Redesigning a minibinder against a DUF4878 protein

The target is a DUF4878 domain-containing protein from Gammaproteobacteria. Its binding site is a largely nonpolar helical surface, bordered by a loop and by strands.

Target sequence: MVSLSFALIALLAGCSGAPDAGDVQPLLEKQVRSSLENAQSAMRALGGESGVEFMRAMGAPEPTDISIENVEILESRELEHDDYELQLRYDIVAGENRKVETTTVRVNEGDDGWRLLPN

The starting binder has 66 residues and three helices: SREMKRRQVEAVIGFFKQILKFEGFSEEDTQEIVALFREMVDLEGEEIIAKQDEILEKIAEAKRKL

Co-folded model of the target and the binder:
């Protein structure tokens, strides 16, 4: 009885604790796409149609062409109140271009799922 | 307003720093390009367009080092 109960508790805690790569990937993808959309809007406000052409000349992809792949959580540190600090490695993919990135983010599991915390 | 323009310029800087890092630019070259972006805060109209061209030229110069 006791051994089975410990196995069940350990299994549930392991499954429901820290976020996994599947929890993080959509958060990263939304953040990167939103960042580009905000930059495009800002550059258009600054320079009109010239600003849009400038963004393209700089090599900015379309937001819908960006994807995040191969997310790996290198380190996970539990903070207070279900916050986690994650060190991530992942691929940013835009068309035929692919680059490995590493970053540190903080996430929180709220009522509606995982979310990125502001820096 | 100038504050709104500053926020817009900083949003552009935030995104392009990641692009420049992605392309392998040095921190030194990245900061030189960022400084050119920040000059846009006090520019208008045709001055913005001229600054865009200056930034593209600086990027081309820096790319030759890669």
């Amino acid at each position: 009885m006791v051994s089975l109960s410990f196995a069940l508790i350990a299994l549930l805690a392991g499954c429901s604790g820290a976020p996994d790569a599947g929890d993080v990937q959509p958060l990263l993808e939304k953040q990167v796409r939103s960042s580009l959309e905000n930059a495009q809007s800002a550059m258009r406000a600054l320079g009109g149609e010239s600003g849009v052409e400038f963004m393209r000349a700089m090599g900015a992809p379309e937001p819908t062409d960006i994807s995040i792949e191969n997310v790996e959580i290198l380190e996970s540190r539990e903070l207070e109140h279900d916050d986690y600090e994650l060190q991530l490695r992942y691929d940013i993919v835009a068309g035929e271009n692919r680059k490995v990135e590493t970053t540190t983010v903080r996430v929180n599991e709220g009522d509606d799922g995982w979310r990125l915390l502001p820096n | 307003s100038r504050e709104m323009k500053r926020r817009q310029v900083e949003a552009v800087i935030g995104f392009f720093k990641q692009i420049l890092k992605f392309e392998g630019f040095s921190e030194e070259d990245t900061q030189e390009i960022v400084a050119l972006f920040r000059e846009m805060v006090d520019l208008e109209g045709e001055e913005i367009i001229a600054k865009q061209d200056e930034i593209l030229e600086k990027i081309a110069e820096a790319k030759r080092k890669l």

Every structure and binding outcome here is a computer prediction, and none has been measured. Each mutant is made from the best design so far, called the baseline, and compared with it. Changes are always in the binder.

1. In helix 3, Ile55 rests against target Phe54 and Met58. What happens with phenylalanine in place of Ile55?

Result: Predicted binding is greatly reduced, and the baseline stays. The mutant cannot be placed reliably on the target. The aromatic ring may be too bulky for the space that isoleucine fills.

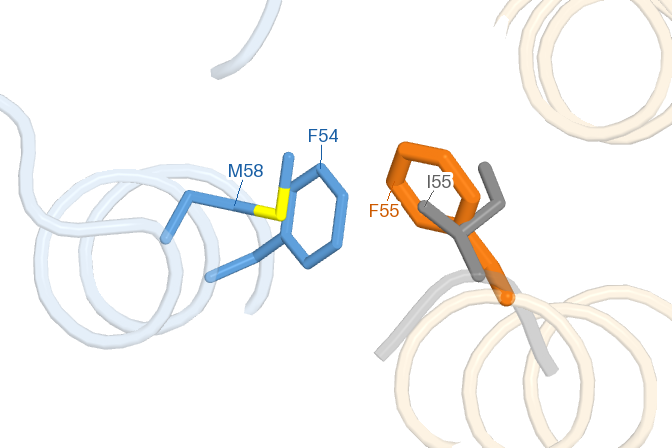
Phenylalanine (orange) in place of Ile55 (gray), overlaid on the baseline pose, with target Phe54 and Met58 in blue. These views use one predicted model apiece and draw its polar contacts as dashes; the description keeps to bonds found in a majority of the models.

2. In helix 1, Lys5 touches target Leu46, while Phe15 lies against target Ser35, Leu36 and Ala39. What follows from glutamate in place of Lys5 and serine in place of Phe15?

Result: The pair reduces predicted binding and is dropped. Glu5 makes no lasting contact, and Ser15 hydrogen-bonds to the backbone of target Ser35. Binder Gln8 and Val9 lose their packing, while Phe16 gains target Met43 and Ile19 gains target Ala60. Lost nonpolar contact along helix 1 is a plausible cause, though either change could be responsible.

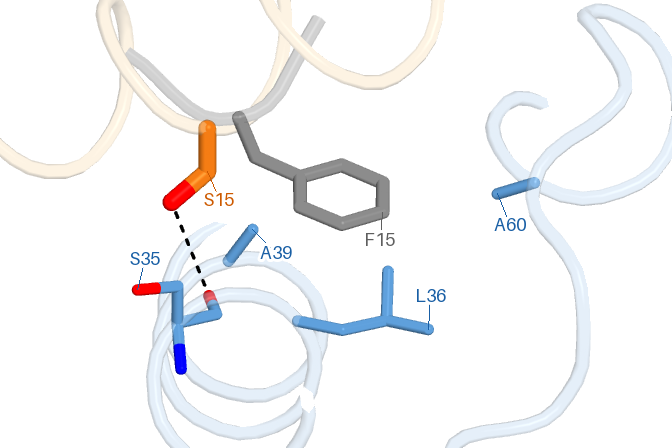
Serine in place of Phe15, with target Ser35, Leu36, Ala39 and Ala60.

3. Gln52, in helix 3, sits against target Met43 and Phe54 and hydrogen-bonds to target Ser50. How does valine in place of Gln52 fare?

Result: Predicted binding is sharply reduced, so glutamine stays. No dependable bound arrangement emerges. Valine is shorter and lacks the amide, so it probably gives up packing reach along with the hydrogen bond.

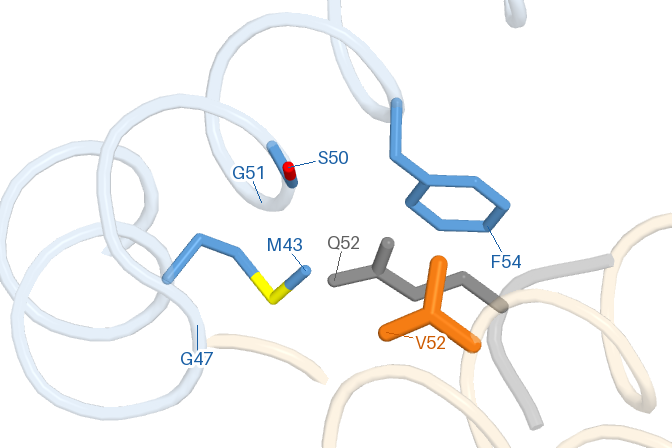
Valine in place of Gln52, with target Met43, Gly47, Ser50, Gly51 and Phe54.

4. The binder's loop residue Glu23 has no regular partner on the target, and Met40, in helix 2, touches target Met43. What does phenylalanine in place of both Glu23 and Met40 do?

Result: Predicted binding is reduced, and neither change is kept. Phe23 meets target Asn97 and Phe40 meets target Phe54, but binder Ile55 loses target Met58. The new rings may disturb existing packing, although their effects cannot be separated.

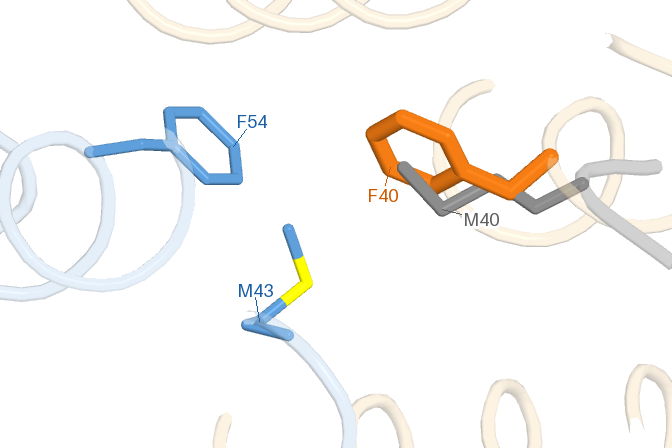
Phenylalanine in place of Met40, with target Met43 and Phe54.

5. From the binder's loop, Phe22 lies along target Asn97, Arg98 and Lys99, with a backbone hydrogen bond to Lys99. Ile48, in helix 3, grazes target Met43, Leu46 and Gly47. What about tryptophan in place of Phe22 and asparagine in place of Ile48?

Result: The baseline stands, as predicted binding is greatly reduced. Trp22 keeps the backbone bond, touches target Ile92 and Lys99, and hydrogen-bonds to target Glu101, while Asn48 has no stable contact. Binder Phe37 trades target Met58 for Met43, Met40 trades target Met43 for Phe54, and Phe15 loses target Ser35. Either the larger ring or the new polar group may unsettle the fit.

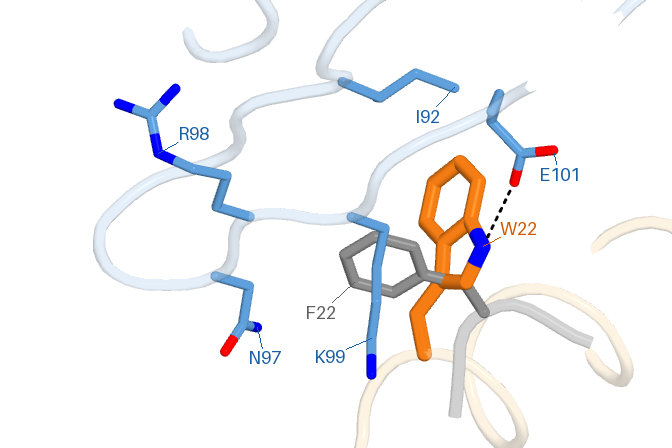
Tryptophan in place of Phe22, with target Ile92, Asn97, Arg98, Lys99 and Glu101.

6. Phe22 contacts the target strand from Asn97 to Lys99, whereas its neighbor Glu23 is unengaged. What is the effect of arginine in place of Phe22 and alanine in place of Glu23?

Result: This mutant has reduced predicted binding and is set aside. Arg22 forms a salt bridge with target Glu101, and Ala23 remains unengaged. The charge pair may be a poor trade for the ring's packing and the backbone bond, though removing Glu23 could also matter.

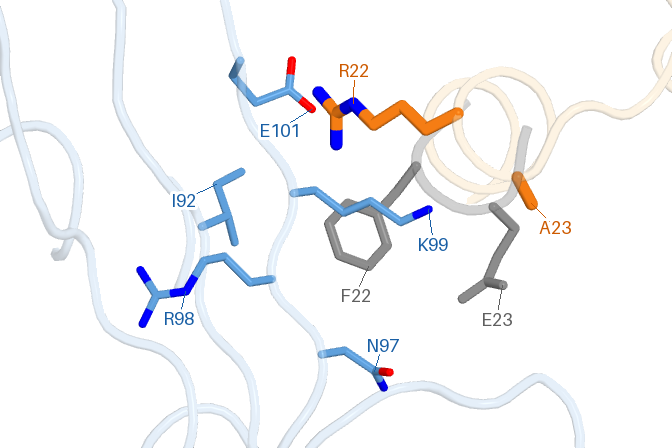
Arginine in place of Phe22 and alanine in place of Glu23, with target Ile92, Asn97, Arg98, Lys99 and Glu101.

7. Phe37 in helix 2 and Leu56 in helix 3 both press on target Phe54 and Met58, and Leu56 also reaches target Ala57. What happens with tyrosine in place of Phe37 and histidine in place of Leu56?

Result: Predicted binding is reduced by a wide margin, and both changes are discarded. The mutant's position on the target is uncertain. Each change brings polar atoms to a greasy patch, where burying them is probably costly.

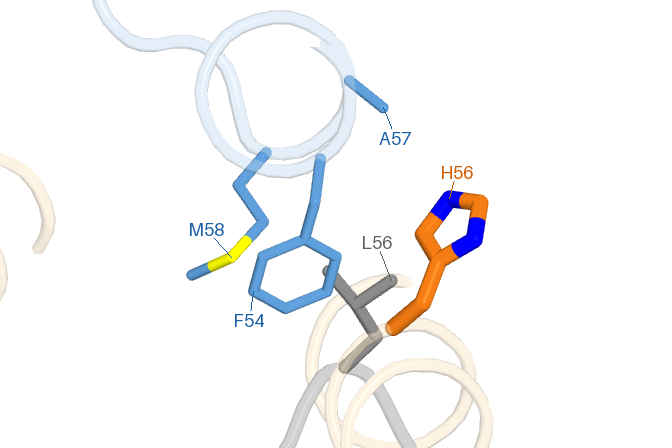
Histidine in place of Leu56, with target Phe54, Ala57 and Met58.

8. Val34, in helix 2, makes no consistent contact with the target. What does isoleucine in place of Val34 do?

Result: Predicted binding is essentially unchanged, and the baseline stays. Ile34 does not engage the target either, so its extra carbon presumably adds little.

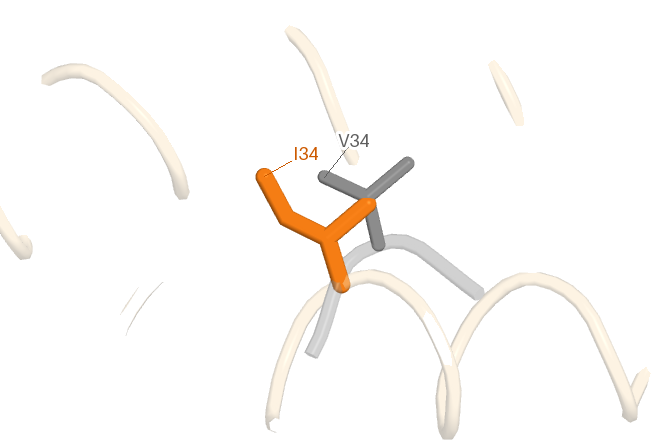
Isoleucine in place of Val34, with no target residue near enough to show.

9. Ile49, in helix 3, touches target Ser50. How does methionine in place of Ile49 compare?

Result: The change leaves predicted binding about the same and is not adopted. Met49 touches the same serine, suggesting that either nonpolar side chain can serve.

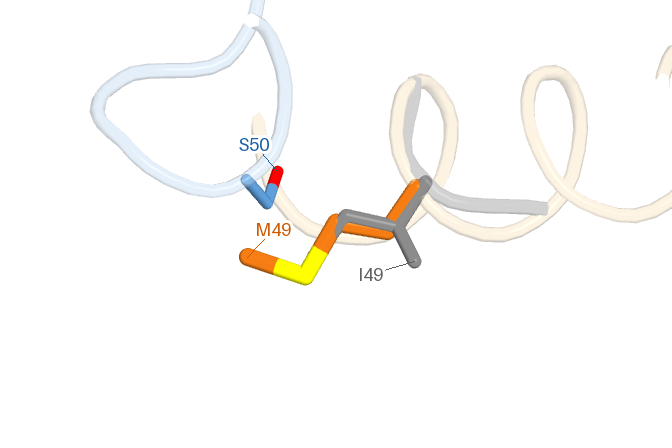
Methionine in place of Ile49, with target Ser50.

10. Val9, in helix 1, leans on target Leu46. What follows from alanine in place of Val9?

Result: Predicted binding is greatly reduced, so valine remains. There is no trustworthy bound structure to inspect. The smaller side chain may weaken packing against the target or within the binder itself.

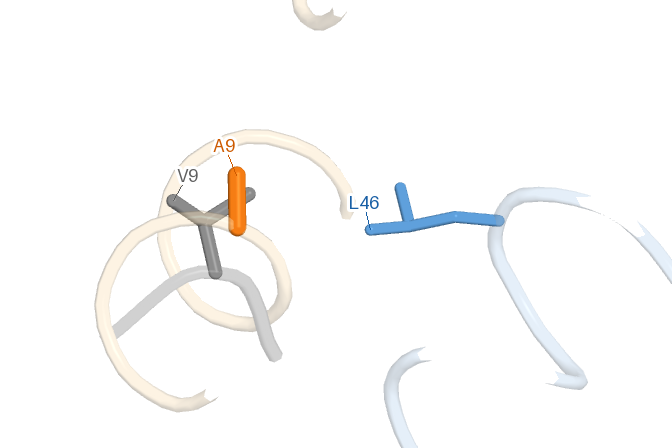
Alanine in place of Val9, with target Leu46.

11. Ala11, in helix 1, only brushes target Ala39 and Ala42. What about leucine in place of Ala11?

Result: With predicted binding effectively unchanged, the baseline is retained. Leu11 merely skims target Asn38 and Ala42, apparently finding no pocket to fill.

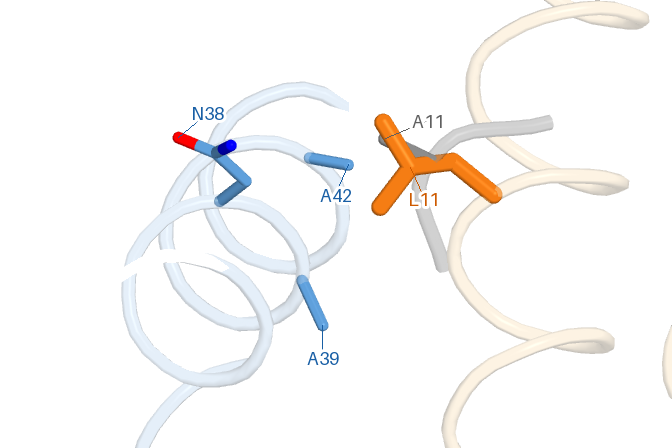
Leucine in place of Ala11, with target Asn38, Ala39 and Ala42.

12. Ile59, in helix 3, rests on target Met58. What is the effect of threonine in place of Ile59?

Result: Predicted binding is improved, and this mutant becomes the baseline. Thr59 still touches target Met58, and binder Phe15 gains target Ala60. A smaller branched side chain may let the binder settle differently while preserving the local contact.

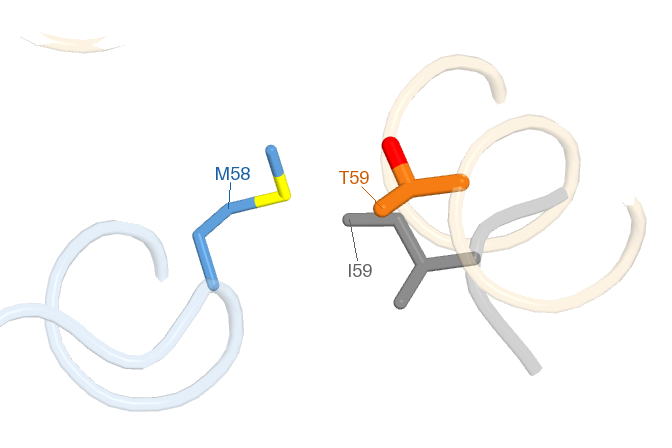
Threonine in place of Ile59, with target Met58.

13. Phe16, in helix 1, lies against target Met55 and Met58. What happens with serine in place of Phe16?

Result: Predicted binding is roughly unchanged, and phenylalanine stays. Ser16 just grazes target Met55. Binder Phe15 loses target Met55 and Ala60, while binder Ile19 picks up Ala60. The ring at position 16 seems dispensable, perhaps because other side chains still cover target Met58.

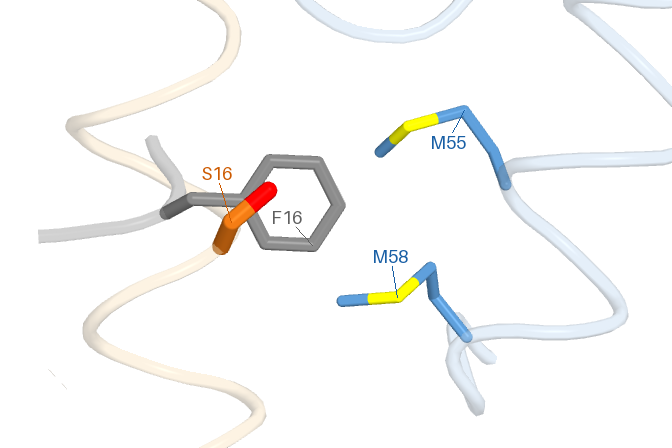
Serine in place of Phe16, with target Met55 and Met58.

14. Neither Val34 nor Arg38, both in helix 2, has a lasting target contact. How do isoleucine in place of Val34 and aspartate in place of Arg38 fare together?

Result: They improve predicted binding, and both enter the baseline. Neither new residue engages the target, so contacts do not explain the gain. Ile34 alone makes little difference in mutant 8, which points tentatively to the charge reversal at position 38 or to the combination.

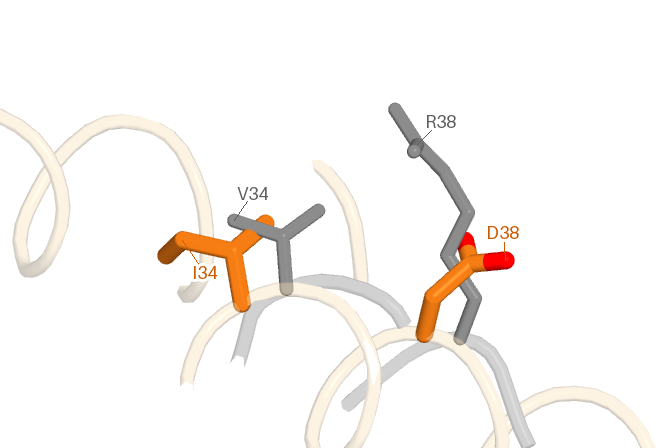
Isoleucine in place of Val34 and aspartate in place of Arg38, with no target residue near enough to show.

15. Leu20, in the loop after helix 1, has no regular partner on the target. What does glycine in place of Leu20 do?

Result: Predicted binding is greatly improved, giving a new baseline. Gly20 only brushes target Asn97 and Lys99, but binder Lys17 gains a backbone hydrogen bond to Lys99. Binder Phe16 reaches target Ala60, and Val12 shifts from target Ala42 to Ala39, while Val9 loses target Leu46 and Phe22 loses target Ile92. Glycine allows backbone angles that leucine disfavors, which may let the end of helix 1 sit better against the target strand.

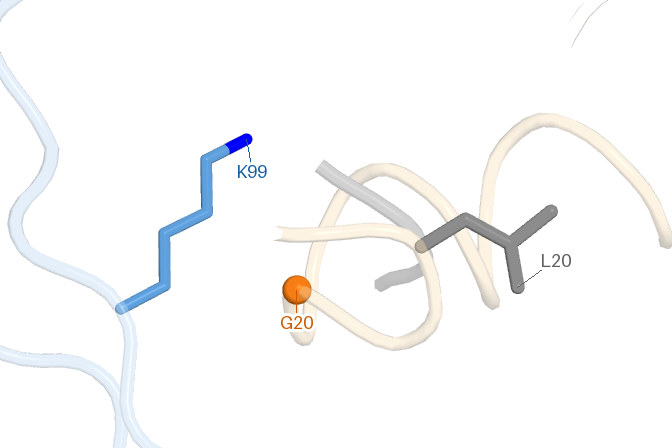
Glycine in place of Leu20, with the earlier binder overlaid on the new pose beside target Lys99.

16. Leu56, in helix 3, contacts target Phe54, Ala57 and Met58. What follows from tryptophan in place of Leu56?

Result: The baseline holds, with predicted binding about unchanged. Trp56 touches target Ala57 and Met58 and hydrogen-bonds to the Ala57 backbone, but gives up Phe54. Binder Phe16 loses target Ala60, and Phe37 loses target Met58. The gains and losses plausibly cancel.

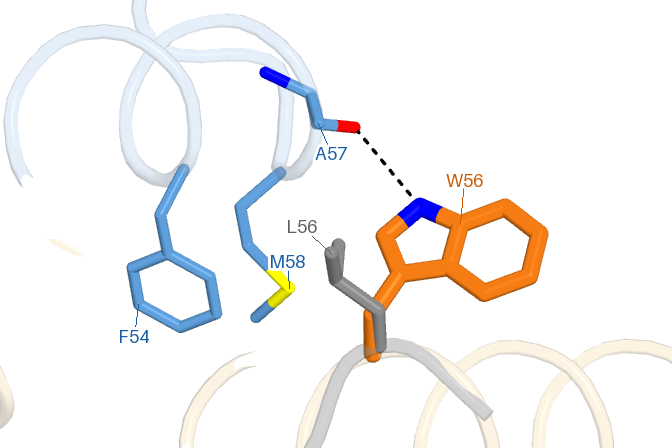
Tryptophan in place of Leu56, with target Phe54, Ala57 and Met58.

17. Phe16 now touches target Met55, Met58 and Ala60. Gln52 rests against target Met43 and Phe54 and hydrogen-bonds to the side chain and backbone of target Ser50. What about leucine in place of Phe16 and isoleucine in place of Gln52?

Result: Predicted binding is much the same, and neither change is kept. Leu16 retains target Met58, and Ile52 retains target Met43 and Phe54. The hydrogen bonds to target Ser50 disappear, as does its contact with binder Ile49. Isoleucine may preserve packing that valine cannot in mutant 3, although the different baseline and the second change blur the comparison.

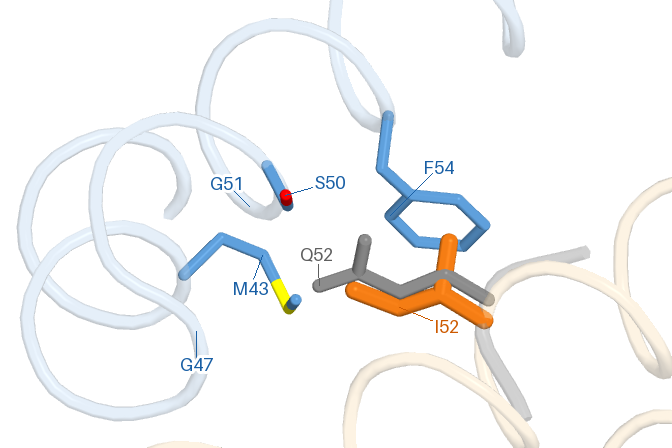
Isoleucine in place of Gln52, with target Met43, Gly47, Ser50, Gly51 and Phe54.

The best design overall is mutant 15, whose predicted binding is greatly improved over the start and whose interface is modelled with confidence. It carries glycine in place of Leu20, isoleucine in place of Val34, aspartate in place of Arg38 and threonine in place of Ile59.

Final sequence: SREMKRRQVEAVIGFFKQIGKFEGFSEEDTQEIIALFDEMVDLEGEEIIAKQDEILEKTAEAKRKL

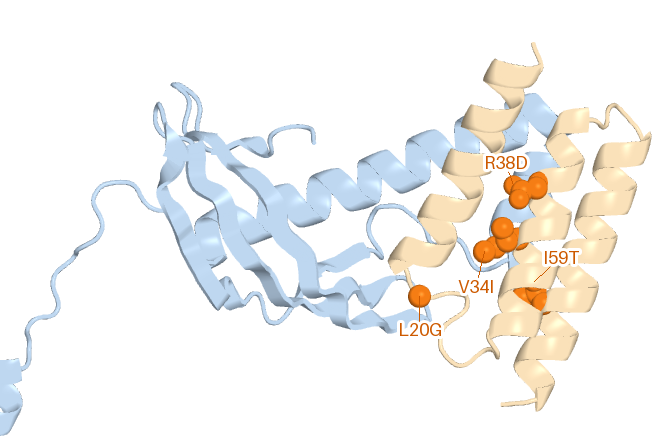
The whole final complex, with the target in pale blue, the binder in pale orange and the side chains that differ from the start as orange spheres.

The predictions favor a binder that covers target Phe54 and Met58 with closely fitted, mostly nonpolar side chains. Binder Phe37, Ile55 and Leu56 do this, with threonine preferred to isoleucine at position 59. Beside them, Met40 and Gln52 cover target Met43. Position 52 appears to need enough reach to pack, more than it needs hydrogen bonds.

Along helix 1, the favored design sets Lys5 and Gln8 against target Leu46, Val12 against target Ala39 and Met43, and the Phe15 ring between the target helix at Leu36 and the loop at Ala60. Polar contacts follow, from the Lys17 backbone to target Lys99, from Gln18 to target Gln31 and Ser35, and from Lys21 to the backbone of target Met58. Glycine at binder position 20 brings the largest predicted gain, and Ile34 with Asp38 helps without direct contact. Positions 11, 16 and 49 tolerate the alternatives tried, and position 56 accepts tryptophan.

The predictions disfavor phenylalanine at binder position 55, alanine at 9 and valine at 52. On the less certain evidence of paired changes, they also argue against replacing Phe15 or Phe22, adding rings at positions 23 and 40, and bringing tyrosine and histidine together onto the nonpolar patch around target Phe54 and Met58.